The binder covered the N-terminal strand of an HNH nuclease domain-containing protein from Mycoplasmatota, along with the short helix after it and several neighboring loops and strands. This surface mixed exposed backbone with hydrophobic, polar and positively charged side chains.

Target sequence: MALINQKKAMEIWEFWLGNKTEDKDFAGRRIVKSAYNVRNSVCGWNIDHLIPITKGGKTTYGNCYPINIKTNEIKADQTTWTDNNTRWQVQKIEPTEYENSDGSTSLVKTYNYIPIDQD

Starting binder: MREVEYKGETWQVESKDPNISDEEIRKQMDIAMEVAERVGKKVDIDPGLLSLDLLEGQVDYKGLFFDVDIEMKNPSVEELVEKVLKALKKL

Nothing was measured in the lab: every structure was computed, and each effect was called from a model's assessment of the interface. Each variant was made from, and compared with, the best design so far, called the parent. All mutations were in the binder.

## Variant 1: positions 11 and 13

For tryptophan 11 to tyrosine with valine 13 to leucine, the predicted outcome was a loss of binding. In the parent, Trp11 lay against target Leu3, Ile4 and Asn5, and Val13 against target Met1 and Leu3. The variant could not be placed reliably. A smaller ring or a longer aliphatic side chain may have fitted this largely hydrophobic strand poorly.

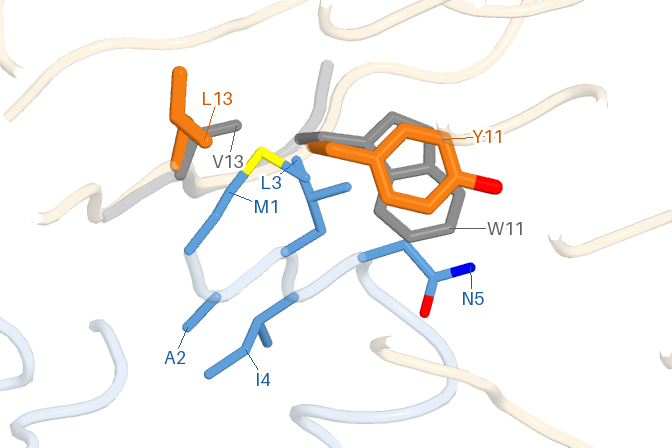
Tryptophan 11 to tyrosine and valine 13 to leucine beside target Met1 to Asn5, with old side chains gray, new ones orange and target residues blue. Each close-up shows one of several predicted models, with close polar atoms joined by dashes; the text counts only contacts that most of the models share.

## Variant 2: positions 12 and 64

Glutamine 12 to asparagine with leucine 64 to phenylalanine was predicted to leave binding about unchanged, and the parent stayed. Asn12 kept the backbone pairing with target Ile4, but hydrogen-bonded to target Tyr36 and Asn37 instead of Ile47. Phe64 preserved the packing on target Tyr98 and Asn100 and added Glu99. Binder Glu3 and Glu14 lost hydrogen bonds, perhaps offsetting the gains.

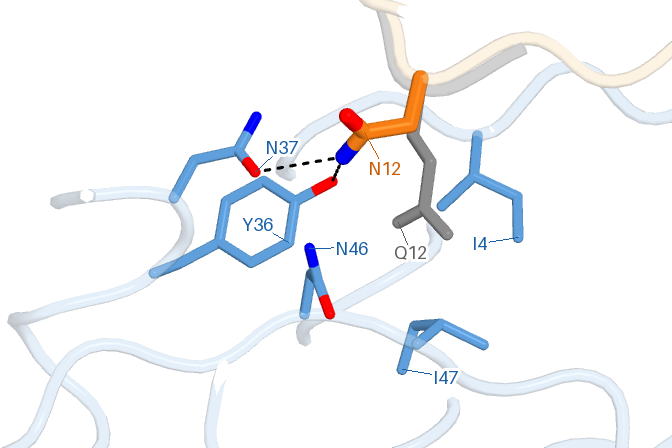
Glutamine 12 to asparagine, with target Ile4, Tyr36, Asn37 and Ile47.

## Variant 3: positions 58 and 67

With glutamine 58 to glutamate and aspartate 67 to glutamate, predicted affinity rose sharply, and this became the parent. Binder Gln58 had only grazed target Lys58, whereas the negatively charged glutamate formed a salt bridge with it. Position 67 made no lasting contact in either form, so the bridge was the likelier cause. Binder Leu49 also settled against target Lys7 and Glu11, and binder Ser51 hydrogen-bonded to target Lys8.

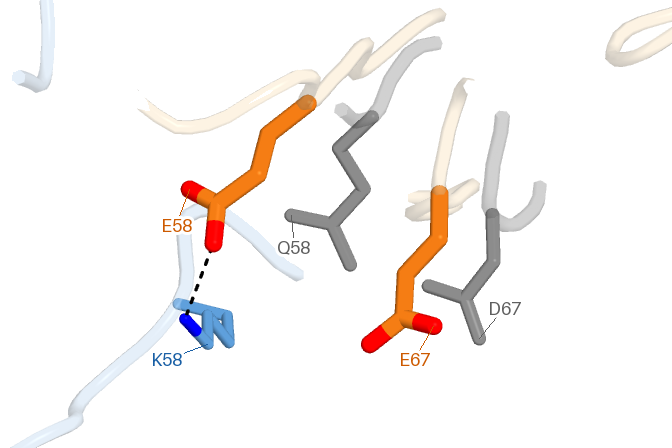
Glutamine 58 to glutamate and aspartate 67 to glutamate, with target Lys58.

## Variant 4: positions 11 and 12

Modelling tryptophan 11 to tyrosine with glutamine 12 to glutamate gave severely impaired binding. No dependable pose emerged, as in the earlier variant carrying Tyr11. The shared mutation suggested that tyrosine could not replace the broad indole ring on target Leu3 to Asn5, though it was never tested alone.

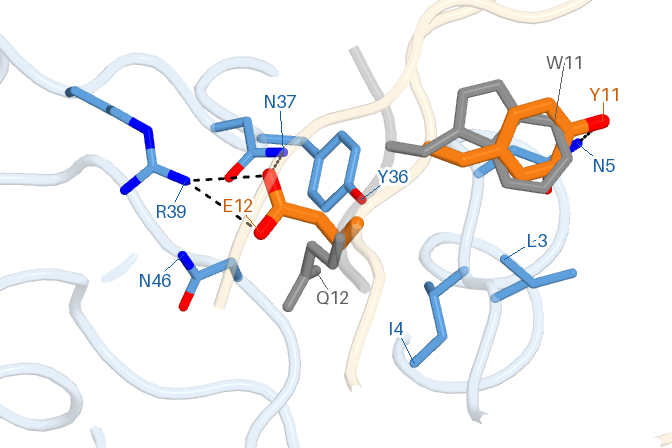
Glutamine 12 to glutamate and tryptophan 11 to tyrosine, with target Leu3 to Asn5, Tyr36 and Arg39.

## Variant 5: positions 12 and 58

Carrying glutamine 12 to glutamate and glutamate 58 to serine, the binder was expected to bind less readily. Glu12 gained a salt bridge with target Arg39 but left target Asn46 and Ile47. The short, neutral Ser58 lost the bridge to target Lys58, which binder Glu56 took up. The new charge pairs apparently did not make up for the lost contacts.

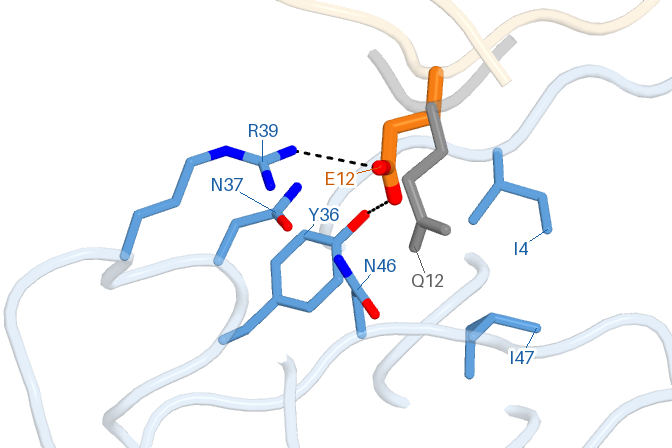
Glutamine 12 to glutamate, with target Ile4, Tyr36, Asn37, Arg39 and Ile47.

## Variant 6: positions 3 and 91

The predicted outcome of glutamate 3 to aspartate with leucine 91 to isoleucine was an improvement, and both were carried forward. Asp3 kept the hydrogen bond to target Asn37 and the salt bridge with Arg39, though it no longer packed on the arginine. Ile91 brushed target Asn100 to Asp102, where leucine had made no stable contact. A shorter, less flexible acid might cost less to hold in place, but the contacts did not clearly explain the gain.

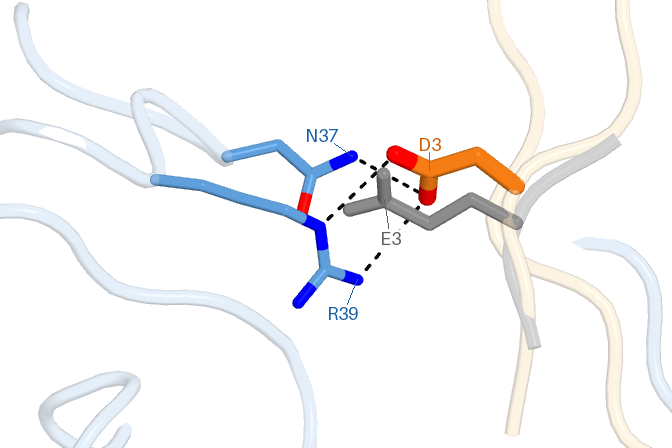
Glutamate 3 to aspartate, with target Asn37 and Arg39.

## Variant 7: positions 9, 16 and 63

Glutamate 9 to glutamine, lysine 16 to leucine and glycine 63 to threonine together made a much poorer binder in the prediction. The pose moved, and Gln9 lost the hydrogen bond to target Asn5. Leu16 still lay on target Ile53 and removed a positive charge near target Lys58. Thr63 lost glycine's backbone pairing with target Tyr61, possibly because a branched residue could not adopt the same loop conformation.

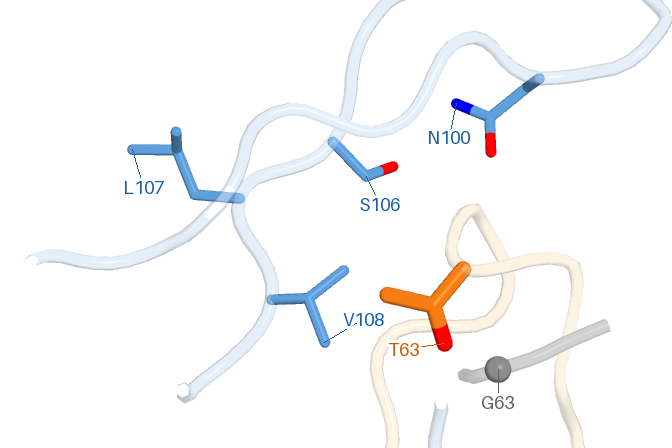
Glycine 63 to threonine near target Asn100 and Ser106 to Val108, with the parent laid onto the new pose.

## Variant 8: positions 56 and 58

With glutamate 56 to arginine and glutamate 58 to glutamine, computed affinity fell steeply. Arg56 reached the backbone of target Ile53, but Gln58 merely rested against target Lys58 without a salt bridge, and the binder shifted. Removing both acids and adding a positive charge probably suited the neighborhood of this lysine badly.

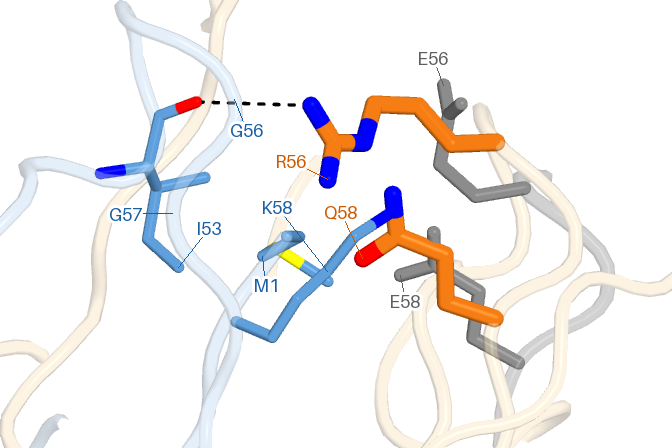
Glutamate 58 to glutamine and glutamate 56 to arginine, with target Met1, Ile53 and Lys58.

## Variant 9: positions 14 and 65

The model's result for glutamate 14 to lysine with phenylalanine 65 to methionine was greatly weakened binding. Lys14 stayed paired with the backbone of target Ala2, but turned from target Ile53 toward Ile47 and His49. Met65 touched target Thr60 without reproducing the ring's packing on target Lys58. Either change could have loosened the hold on the loop carrying these residues.

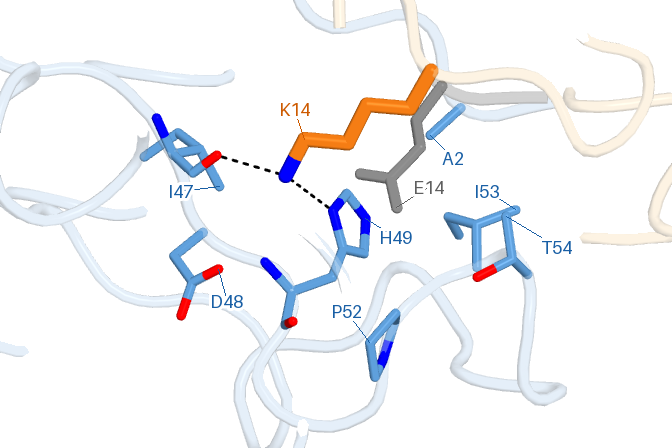
Glutamate 14 to lysine, with target Ala2, Ile47, His49 and Ile53.

## Variant 10: positions 11 and 56

After tryptophan 11 to asparagine and glutamate 56 to leucine, the binder was predicted to bind far less readily. It had no trustworthy pose. Glu56 had hardly touched target Met1, so the stronger suspect was position 11, where a small polar amide replaced the large ring covering target Leu3 to Asn5.

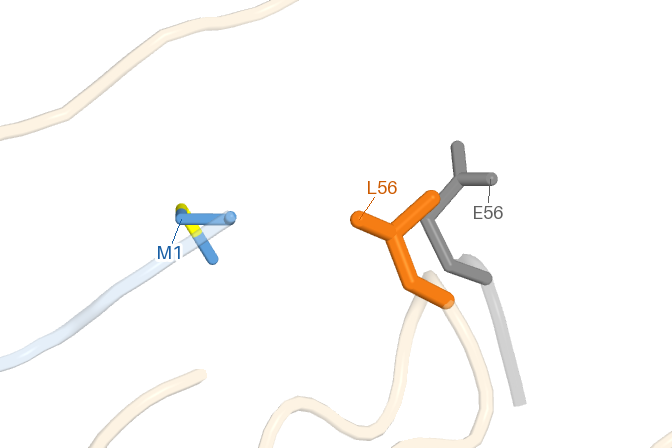
Glutamate 56 to leucine near target Met1, with the variant laid onto the parent's pose.

## Variant 11: positions 3 and 14

For aspartate 3 to threonine with glutamate 14 to proline, the computed outcome was a large loss. Again the binder could not be positioned with confidence. Threonine had no charge to offer target Arg39. Proline lacks a backbone NH and fits strands poorly, so it probably disrupted the pairing with target Ala2.

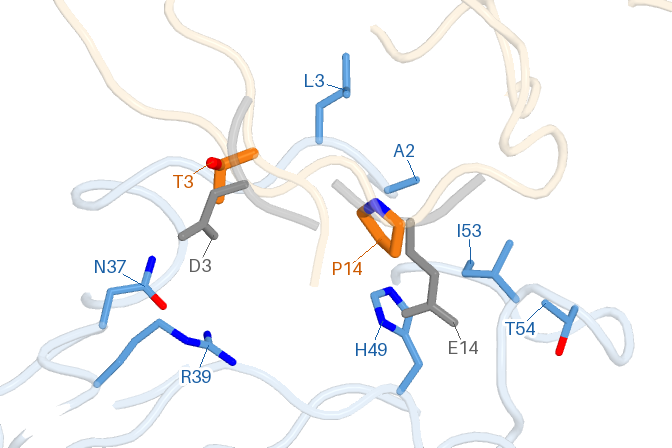
Glutamate 14 to proline and aspartate 3 to threonine, with target Ala2, Asn37, Arg39 and Ile53.

## Variant 12: positions 10, 12 and 64

Threonine 10 to isoleucine, glutamine 12 to valine and leucine 64 to arginine were predicted to make a better binder, which became the parent. Position 10 remained at the fringe of target Asn5 and Asn37. Val12 gave up glutamine's side-chain contacts and kept only the backbone pairing with target Ile4. Arg64 still lay on target Tyr98 and added a hydrogen bond to Asn100. That bond may have helped, as may the strand preference of isoleucine and valine, but their effects were not separated.

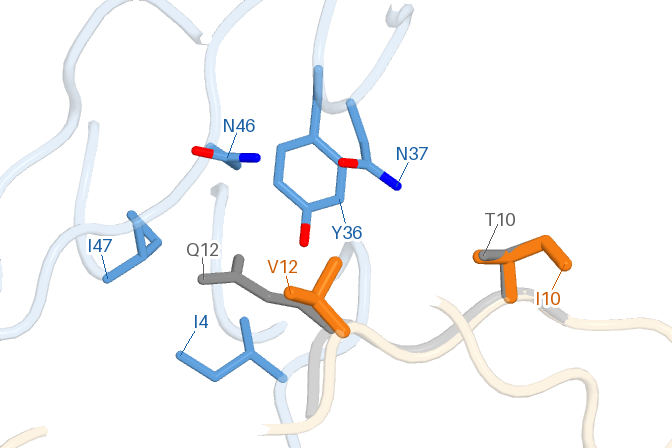
Glutamine 12 to valine and threonine 10 to isoleucine, with target Ile4, Tyr36, Asn37 and Ile47.

## Variant 13: positions 12 and 55

With valine 12 to glutamine and leucine 55 to glutamine, expected affinity dropped markedly. Gln12 recovered its contacts with target Tyr36, Asn46 and Ile47, while Gln55 only skimmed target Met1. Elsewhere, binder Leu49 left target Glu11 and binder Ser51 left target Lys8. Leu55 had no persistent target contact, so any part it played was probably indirect, perhaps in shaping its own loop.

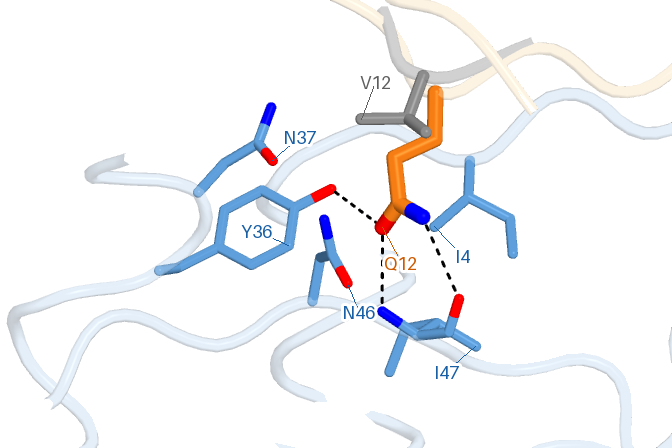
Valine 12 to glutamine, with target Ile4, Tyr36, Asn46 and Ile47.

## Variant 14: positions 3 and 12

Modelling aspartate 3 to glutamine with valine 12 to glutamine gave strongly impaired binding. Gln12 again reached target Tyr36, Asn46 and Ile47. Gln3 kept the hydrogen bond to target Asn37 and lay against Arg39, but a neutral amide could not form the salt bridge. This suggested that the charge at position 3 mattered.

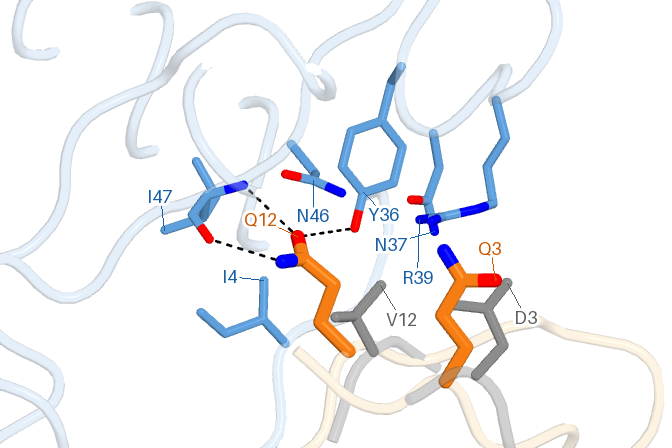
Valine 12 to glutamine and aspartate 3 to glutamine, with target Tyr36, Asn37, Arg39 and Ile47.

## Variant 15: positions 12, 14 and 49

Bearing valine 12 to isoleucine, glutamate 14 to glutamine and leucine 49 to phenylalanine, the binder was expected to bind much less readily. Ile12 added packing on target Tyr36 and Asn37, and Gln14 hydrogen-bonded to target His49 instead of the Ile53 backbone. Phe49 lost leucine's contacts with target Lys7, Lys8 and Glu11. The pose shifted, and binder Asp46 lost its salt bridge with target Lys7. The rigid ring may have been too bulky for this helix face.

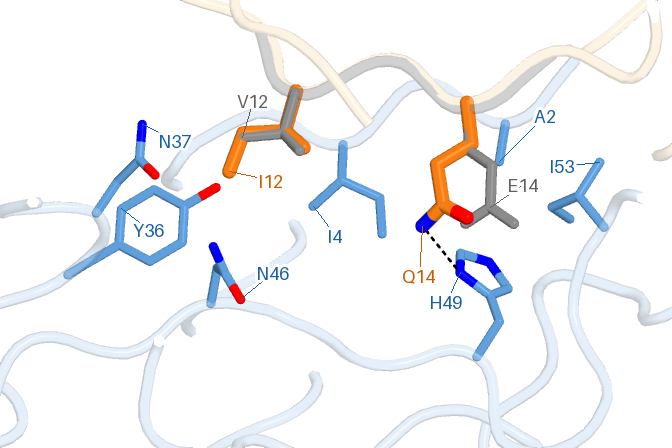
Valine 12 to isoleucine and glutamate 14 to glutamine, with target Tyr36, Asn37, His49 and Ile53.

## Variant 16: positions 29 and 55

The predicted outcome of methionine 29 to isoleucine with leucine 55 to glutamine was a heavy loss. Ile29, in the binder's first helix, packed more fully on target Leu3, but binder Asp60 and Lys62 came away from target Thr59 and Glu11. Both variants carrying Gln55 had now fared badly, which cast suspicion on it, although its faint contact with target Met1 offered no explanation.

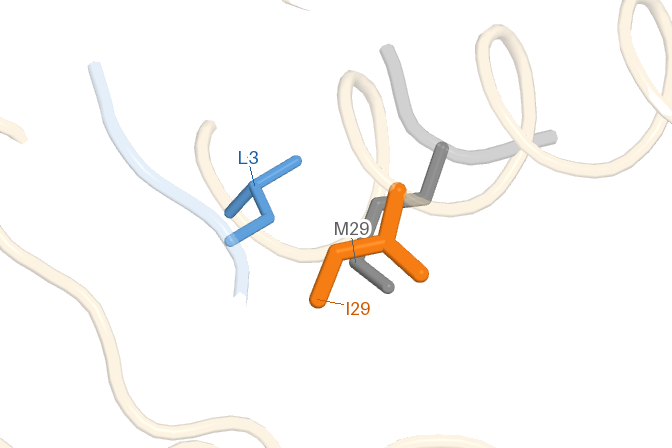
Methionine 29 to isoleucine, with target Leu3.

## Variant 17: positions 12 and 37

Valine 12 to glutamine with glutamate 37 to lysine left predicted binding about the same, and the parent was retained. Gln12 packed on target Ile4, Asn46 and Ile47, while binder position 37 stayed clear of the target. Glutamine at 12 therefore looked tolerable, pointing to Gln55 and Gln3 as the likelier causes of the losses in variants 13 and 14.

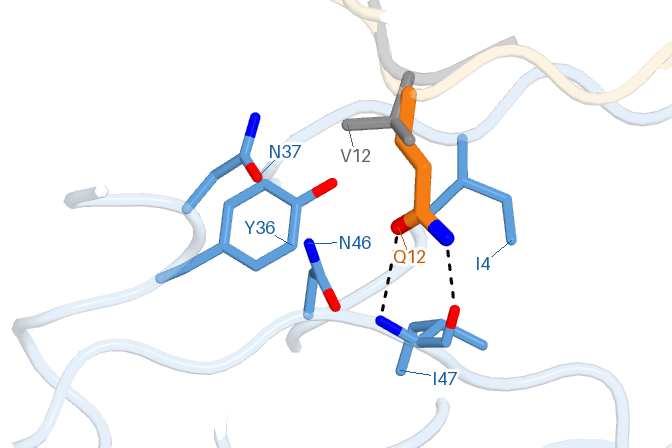
Valine 12 to glutamine, with target Ile4, Asn46 and Ile47.

## Variant 18: positions 3 and 91

With aspartate 3 to arginine and isoleucine 91 to glutamate, modelled affinity decreased greatly. No credible pose was found. Arginine presumably turned the attraction to target Arg39 into repulsion. Ile91 had bonded to target Ser101 through its backbone, so the effect of changing that side chain was less clear.

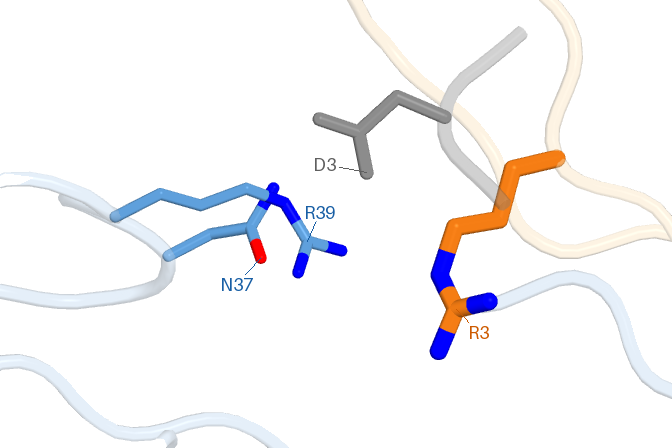
Aspartate 3 to arginine near target Asn37 and Arg39, with the variant laid onto the parent's pose.

## Variant 19: positions 49 and 53

The model's result for leucine 49 to aspartate with aspartate 53 to glutamate was badly impaired binding. Asp49 gave up the packing on the target helix and put a negative charge beside target Glu11, a likely repulsion. The longer Glu53 lost the hydrogen bond to the backbone of target Met1. The binder shifted, and its Glu58 no longer bridged to target Lys58.

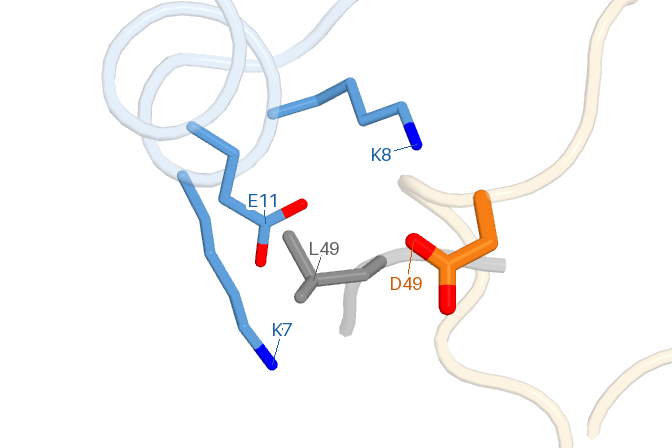
Leucine 49 to aspartate, with target Lys7, Lys8 and Glu11.

## The resulting design

Variant 12 was the best overall, with a confidently modelled interface and far better predicted binding than the start. It carried Glu58 and Glu67 from variant 3, Asp3 and Ile91 from variant 6, and its own Ile10, Val12 and Arg64.

Final binder: MRDVEYKGEIWVVESKDPNISDEEIRKQMDIAMEVAERVGKKVDIDPGLLSLDLLEGEVDYKGRFFEVDIEMKNPSVEELVEKVLKALKKI

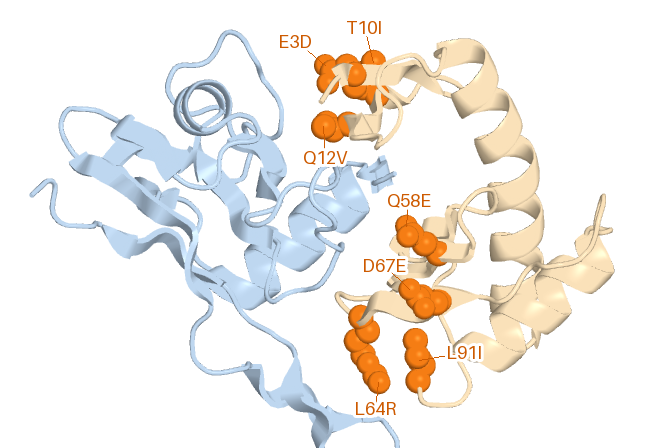
The final complex, with the target pale blue, the binder pale orange and side chains that differ from the start as orange spheres.

## What the target wants

The predictions favored a binder strand paired with the target's N-terminal strand, through the backbones of binder positions 12 and 14, with Trp11 and Val13 covering target Leu3. The side chain at 12 had some latitude, with valine and glutamine comparable.

Around that strand, they favored acids facing the target's positive charges: binder Asp3 at target Arg39, Glu58 at Lys58, Asp46 at Lys7 and Asp60 at Lys8, although the last two were never mutated. The best design also held binder Leu49 on the target helix, Glu14 on target Ile53, Asp53 on target Met1, Gly63 at target Tyr61, Phe65 on target Lys58 and Arg64 on target Tyr98 and Asn100.

Because mutations always came in combination, the cautions are inferences. The predictions argued against smaller residues at binder position 11, losing the acid at 3 or 58, proline or lysine at 14, an aromatic or acid at 49, glutamine at 55 and threonine at 63. Extra contacts alone did not reliably improve predicted binding.